Nanobody mutants against a NIPSNAP domain-containing protein

The target is a NIPSNAP domain-containing protein, or possibly one domain of it, with this sequence: MIYRRKTYIVESTFVEEFNQLFNEILLPSQLKYGARLIGRWLIDKDENNTEVFAMWEYDSYEDYERIESQIKSDKEHVMKVQKRFDQIGRERLKQVLKEDIKQEFVKSTVTREKTILN

The site is mostly helical, with help from strands and loops, and mixes charged and hydrophobic side chains. The starting binder is this nanobody: EVQLVESGGGLVQPGGSLRLSCAASGFTFEYDEMSWVRQAPGKGLEWVATIWPRFRYTDYVDSVQGRFTISRDNAKKSLYLQMNSLRAEDTAVYYCARPSYFGYRSPEGIYKRGQGTLVTVSS

The two are predicted to dock like this:
């Protein structure tokens, strides 16, 4: 089991649109190829910025790379994402979605069975 | 600061070969997929190829499949493109690129990319 944290900083006014992109396009594709979402959360960073992060679970790092490569080679999925980016506006997207996206692979200190009972 | 520096471009005859290189710094290169994109004179950006950092998953635009080979050296933080059987339509400025925020194919400039290296295929 490996765990991946992915973190975005977005303008707070963009959060609803970003959540729609995730729920309608990004998440279905991730699930189709076998990624497992632990959860996705947001935190107010400052007056105008919101941090959005997700935790993903994979059987192995090889599974992570296989899944991501399958998503990105899926031409129908790529077209849906590009169409949504065009609807949002490419210049606007540069302003509201900050560049310092973080990806971290983290280790669990507990087994998943011990975190949830019954 | 992310920096990407392309090299290895030049003038070649049709059917010839070139090897492009890219030196990367300022980010965790070994965790990111990396791409080559190109821009022919007077045209928009075209995605060419992508490689994943560890298990060598690769993807290519149909027009270069079987002719181009993308590779990387994570220890040297370097990306490469071996271009064989070059054609006139491969003439372009080639850029090493970090993919978009979501890691999906994109021909647009929401990537960080270098200044590029010119490849001219002409007899």
């Amino acid at each position: 089991m490996i765990y991946r944290r992915k973190t975005y900083i977005v303008e707070s006014t963009f959060v609803e649109e970003f959540n729609q992109l995730f729920n309608e396009i990004l998440l279905p594709s991730q699930l189709k190829y076998g990624a497992r979402l632990i959860g996705r959360w947001l935190i107010d960073k400052d007056e105008n910025n919101t941090e959005v992060f997700a935790m993903w679970e994979y059987d192995s790092y090889e599974d992570y790379e296989r899944i991501e490569s399958q998503i990105k080679s899926d031409k129908e999925h790529v077209m849906k994402v590009q169409k949504r980016f065009d609807q949002i506006g490419r210049e606007r997207l540069k302003q509201v979605l900050k560049e310092d996206i973080k990806q971290e692979f983290v280790k669990s200190t507990v087994t998943r069975e011990k975190t949830i009972l019954n | 600061e992310v920096q990407l520096v392309e090299s290895g471009g030049g003038l070649v005859q049709p059917g010839g070969s070139l090897r492009l290189s890219c030196a990367a710094s300022g980010f965790t290169f070994e965790y990111d997929e990396m791409s080559w994109v190109r821009q022919a004179p007077g045209k928009g950006l075209e995605w060419v190829a992508t490689i994943w950092p560890r298990f060598r998953y690769t993807d290519y635009v149909d027009s270069v499949q079987g002719r181009f080979t993308i590779s990387r050296d994570n220890a040297k933080k370097s990306l490469y493109l071996q271009m064989n059987s070059l054609r006139a339509e491969d003439t372009a400025v080639y850029y090493c690129a970090r993919p978009s925020y979501f890691g999906y194919r994109s021909p647009e400039g929401i990537y960080k990319r270098g200044q590029g290296t010119l490849v001219t295929v002409s007899s």

Residues are numbered sequentially along each chain, not by an antibody scheme. At the start, the binder's CDR2 loop lies along the helix carrying target Y61, E62, E65 and S69, while CDR3 reaches target L26, F85 and I101. Every structure and every effect on binding here is a computed estimate, not a measurement. Each mutant is made from, and compared with, the best design so far.

Q: Up, down, or flat: predicted binding after R56F in CDR2?

A: Up. The arginine only grazes target E65, whereas the phenylalanine makes a backbone hydrogen bond to it, and binder Y104 gains contact with target V78. The ring itself cannot form that bond, so it probably helps by seating the loop differently. We keep R56F.

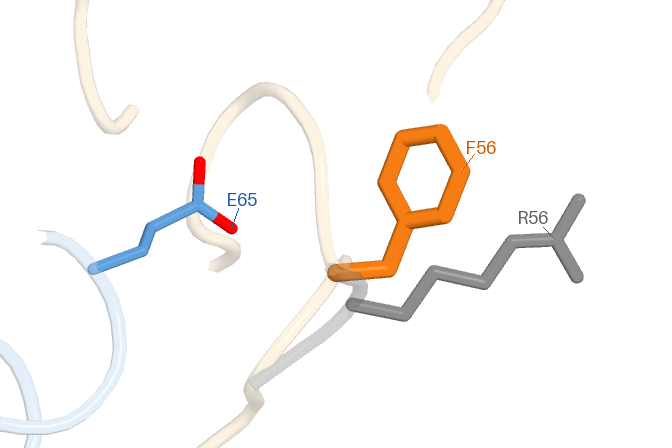
R56F beside target E65, with the old side chain gray, the new one orange and target residues blue. Throughout, dashed lines are the polar contacts of just the one model drawn; the discussion ignores those that don't recur across predictions.

Q: With Y111D in CDR3, is the binder predicted to become less sticky toward the target?

A: Yes, far less sticky in the prediction. The tyrosine has no steady contact with the target, yet with aspartate the binder cannot be placed reliably. Contacts do not explain this; perhaps the ring supports the shape of CDR3.

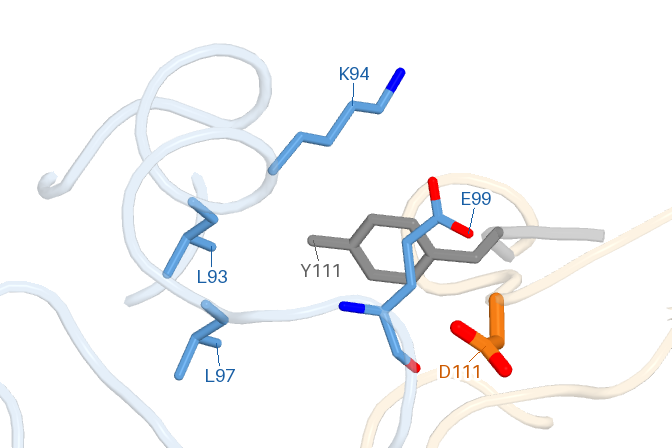
Y111D laid onto the earlier design's pose, with target L93, K94, L97 and E99.

Q: Might the F55G mutant, in CDR2, be expected to bind more poorly?

A: No; it should bind better. The phenylalanine rests against target Y61, E62 and E65, with a backbone hydrogen bond to E65, while glycine merely brushes E65. But the binder shifts: its F56 now covers those same residues, and its Y31 meets target E104 and F105. That seems to outweigh binder Y104 leaving target H77 and V78, and binder E33 nearing the like charge of target E68. F55G is carried forward.

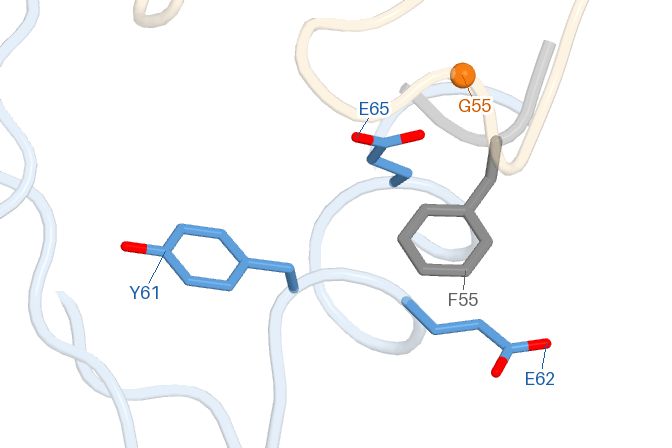
F55G with target Y61, E62 and E65.

Q: Does predicted binding go up, down, or stay flat after F56R?

A: Down, by a lot. The ring lies against target Y61, E62 and E65, with a backbone hydrogen bond to E65; arginine keeps only the contact with E62. The pose moves, and despite gains elsewhere, binder R54 and Y57 lose hydrogen bonds to target Y61 and E65, respectively. The ring appears to hold this stretch of CDR2 in place.

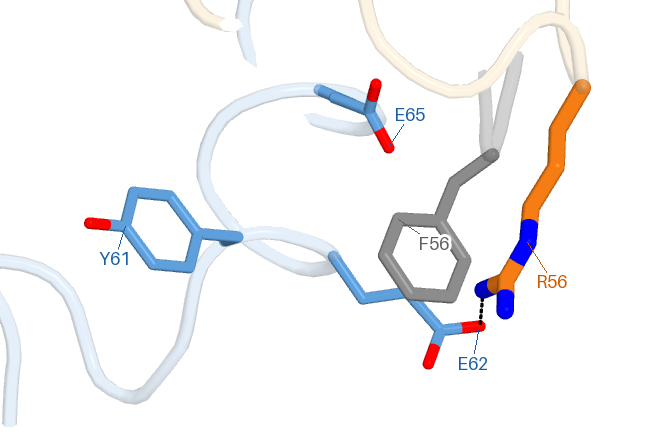
F56R with target Y61, E62 and E65.

Q: Can you tell me whether G55M makes the modelled binder less sticky?

A: Yes, it is predicted to be much less sticky. Methionine touches target E62 and E65 and makes a backbone hydrogen bond to E65, which glycine hardly reaches. However, binder R54 loses its hydrogen bond to target Y61, and binder Y31 leaves target E104. With both methionine and phenylalanine behind glycine, position 55 probably needs smallness or backbone freedom.

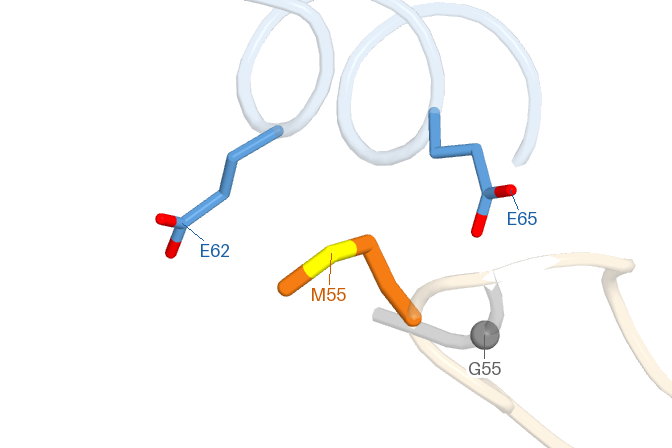
G55M with target E62 and E65.

Q: Might the F56K mutant be expected to bind more poorly?

A: Yes, far poorer binding is expected. Lysine forms a salt bridge with target E62 but gives up the phenylalanine's contacts with Y61 and E65. The binder shifts, and its R54 and Y57 lose the same hydrogen bonds as with arginine. Matching the helix's negative charge seems a poor substitute for a broad aromatic face.

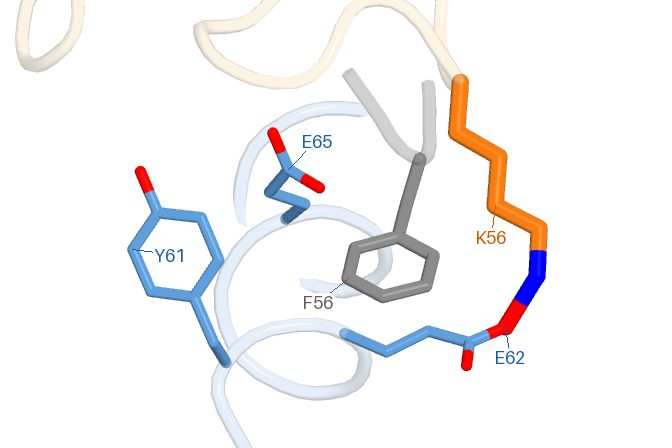
F56K with target Y61, E62 and E65.

Q: Up, down, or flat: computed binding after R54F in CDR2?

A: Sharply down. Arginine both leans on target Y61 and hydrogen bonds to it, and makes a backbone hydrogen bond to target E65. With phenylalanine, no trustworthy arrangement of the complex emerges, so we have no new contacts to read. A plausible cause is that the ring cannot donate hydrogen bonds.

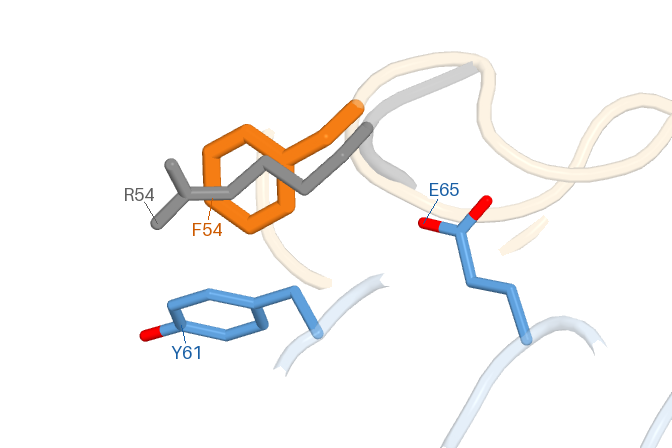
R54F laid onto the earlier design's pose, with target Y61 and E65.

Q: With W52G in CDR2, should we expect a less sticky binder?

A: No, we should expect a stickier one. Tryptophan spreads over target E65, E68 and S69, while glycine scarcely meets E65. The binder settles differently, with its F102 reaching target L21 and its Y104 regaining target H77, hydrogen bond included. Binder E33 also moves off target E68, though F102 loses contacts with target Q82 and L93. The bulky ring may have been obstructing a better overall fit. We keep W52G.

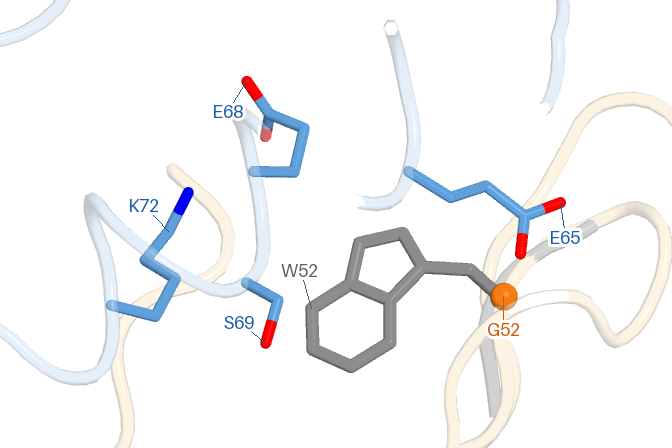
W52G with target E65, E68, S69 and K72.

Q: Might the neighbouring change, P53V, be expected to weaken binding?

A: No; this mutant should bind better. Proline touches target Y64 and E65. Valine retains both, extends to target Y61 and F105, and adds a backbone hydrogen bond to E65, plausibly because it has the amide hydrogen that proline lacks. Binder E33 also gains hydrogen bonds to target Y64 and Q103. P53V joins the best design so far.

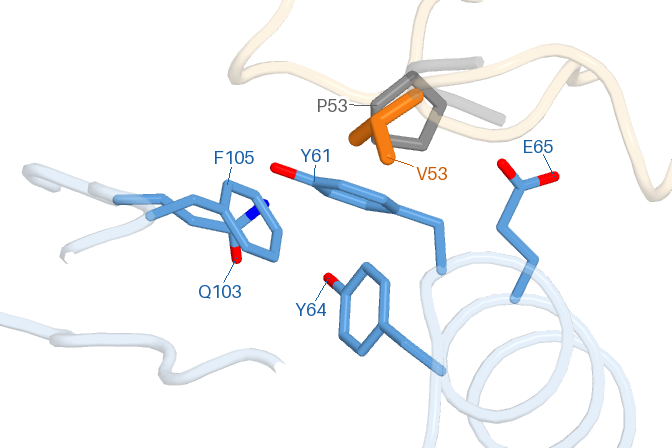
P53V with target Y61, Y64, E65, Q103 and F105.

Q: Up, down, or flat: predicted binding after F56R, now with G52 and V53 in the binder?

A: Far down. This time arginine holds on to target E65, backbone hydrogen bond and all, but lacks the ring's contacts with Y61 and E62. Binder V53 also loses target Y61, and binder Y57 its backbone bond to E65. The preference for phenylalanine survives the remodelling of the loop.

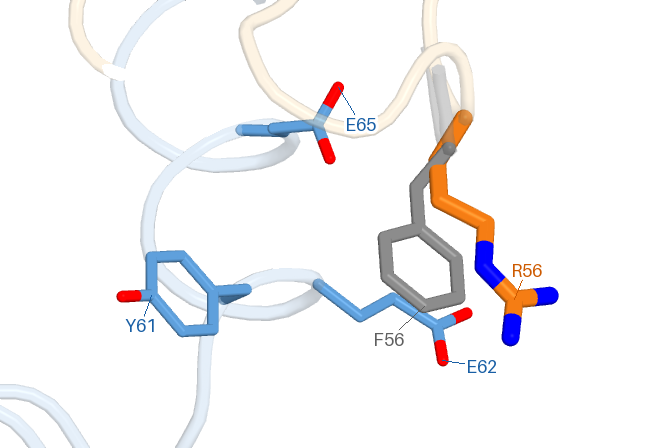
F56R beside target Y61, E62 and E65.

Q: With Y101F in CDR3, does the modelled binder become less sticky?

A: No, it is predicted to be about equally sticky. Tyrosine sits against target L97 and I101 and makes a backbone hydrogen bond to target Y8. Phenylalanine loses that bond but nestles among target Y8, F18, F85, L97 and I101. The trade looks even, and the binder keeps Y101.

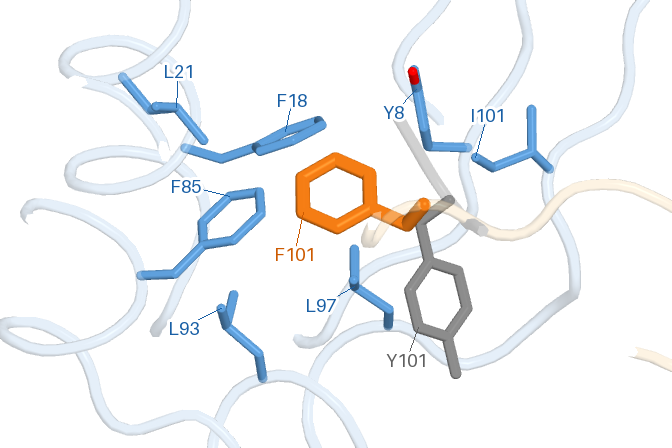
Y101F with target Y8, F18, L21, F85, L93, L97 and I101.

Q: Would you expect the Y57G mutant, in CDR2, to bind more poorly?

A: Yes, much poorer binding is expected. The backbone hydrogen bond to target E65 survives, but the tyrosine's packing along E65, R66 and S69 is gone. A new backbone bond from binder F102 to target Q82 apparently cannot make up for that lost surface.

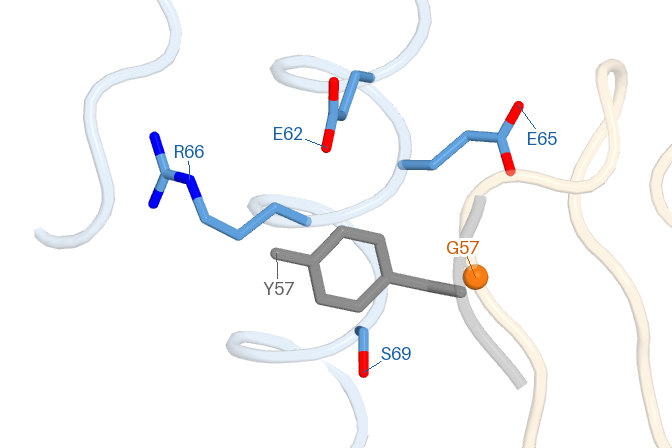
Y57G with target E62, E65, R66 and S69.

Q: And predicted binding after Y57Q: up, down, or flat?

A: Roughly flat. Glutamine keeps the backbone bond to target E65 and still lies against E65 and S69. It gives up target R66 but hydrogen bonds to S69, while binder Y31 loses its bond to the backbone of target F105. A long, neutral, polar side chain can apparently stand in for the ring. The binder retains Y57.

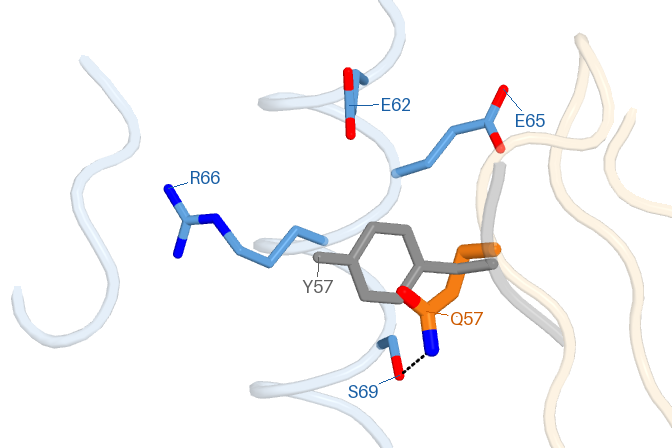
Y57Q with target E62, E65, R66 and S69.

Q: Tell me, if you can: is G103K in CDR3 predicted to make the binder less sticky?

A: Yes, less sticky, as modelled. Glycine only skims target K72, whereas lysine forms a salt bridge with target E68. Binder E33 then pairs with K72 but loses its hydrogen bonds to target Y64 and Q103, and binder Y104 comes off K72. The new charge pairs seem to be worth less than what they displace.

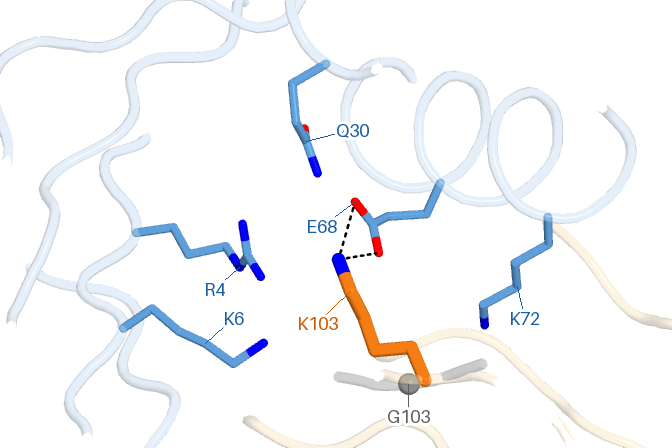
G103K with target R4, K6, Q30, E68 and K72.

Q: Might the Y57D mutant be expected to bind more poorly?

A: Yes, far poorer binding is expected. Like glutamine, aspartate hydrogen bonds to target S69 and holds E65, but the tyrosine's packing against both R66 and S69 is lost. Binder V53 also loses its backbone bond to target E65, and binder Y31 its bond to target F105. Aspartate is probably too short, and its charge unwelcome beside E65.

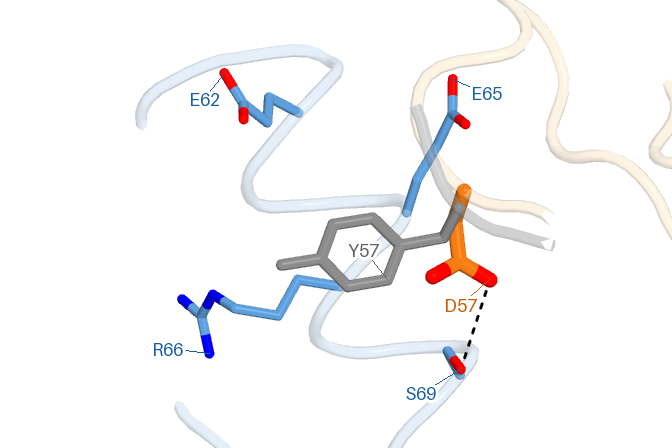
Y57D with target E62, E65, R66 and S69.

Q: Up, down, or flat: computed binding after V53H?

A: Steeply down. Histidine keeps the valine's contacts with target Y61, Y64, E65 and F105, and even adds a hydrogen bond to E65. Elsewhere, binder E33 trades its bonds to target Y64 and Q103 for a salt bridge with target K72, and binder Y31 loses its bond to the backbone of target F105. The larger side chain may be nudging CDR1 out of position.

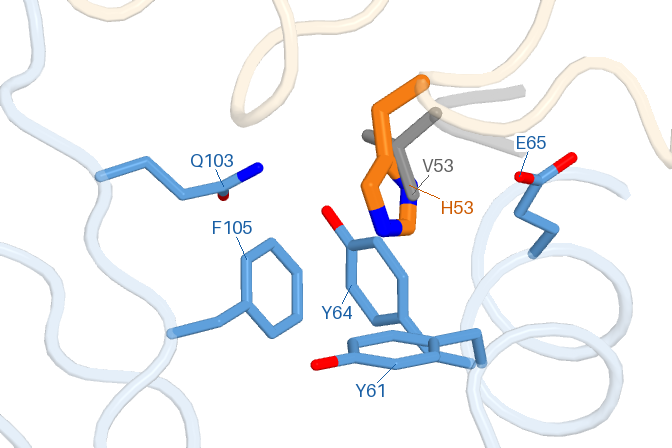
V53H with target Y61, Y64, E65, Q103 and F105.

The best design overall carries W52G, P53V, F55G and R56F, and is predicted to bind far better than the start, with a confidently modelled interface. Its sequence is: EVQLVESGGGLVQPGGSLRLSCAASGFTFEYDEMSWVRQAPGKGLEWVATIGVRGFYTDYVDSVQGRFTISRDNAKKSLYLQMNSLRAEDTAVYYCARPSYFGYRSPEGIYKRGQGTLVTVSS

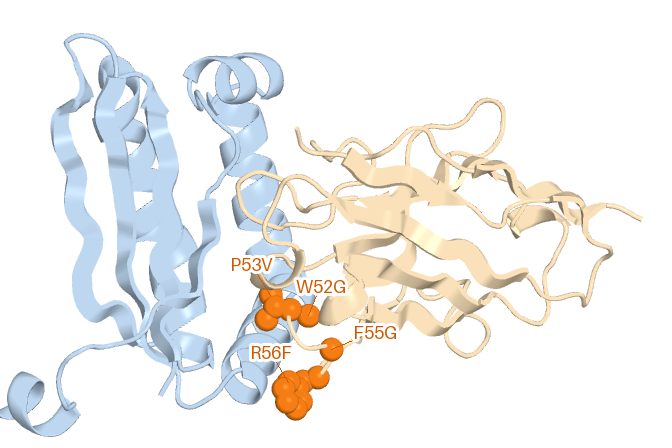
The whole final complex, with the target pale blue, the binder pale orange and the side chains that differ from the start as orange spheres.

So what does this target want? The predictions favor a CDR2 whose backbone, from position 53 through 57, hydrogen bonds to target E65. They favor glycine at 52 and 55, a compact hydrophobic valine at 53, arginine at 54 against target Y61, phenylalanine at 56, and tyrosine or glutamine at 57.

Around that core, binder Y31 bonds to the strand at target Q103 and F105, and binder E33 to target Y64 and Q103. In CDR3, either tyrosine or phenylalanine serves at 101, F102 sits in the hydrophobic patch around target L21, L26 and F85, and Y104 lies by target H77 and V78. The roles of binder Y31, E33, F102 and Y104 rest on modelled contacts alone, since no mutant changes them.

On the binder, the predictions argue against positive charge at 56, bulk at 52 or 55, histidine at 53, phenylalanine at 54, glycine or aspartate at 57, lysine at 103 and aspartate at 111. They favor preserving the fit of the loops as a whole over adding a salt bridge or hydrogen bond that disturbs it.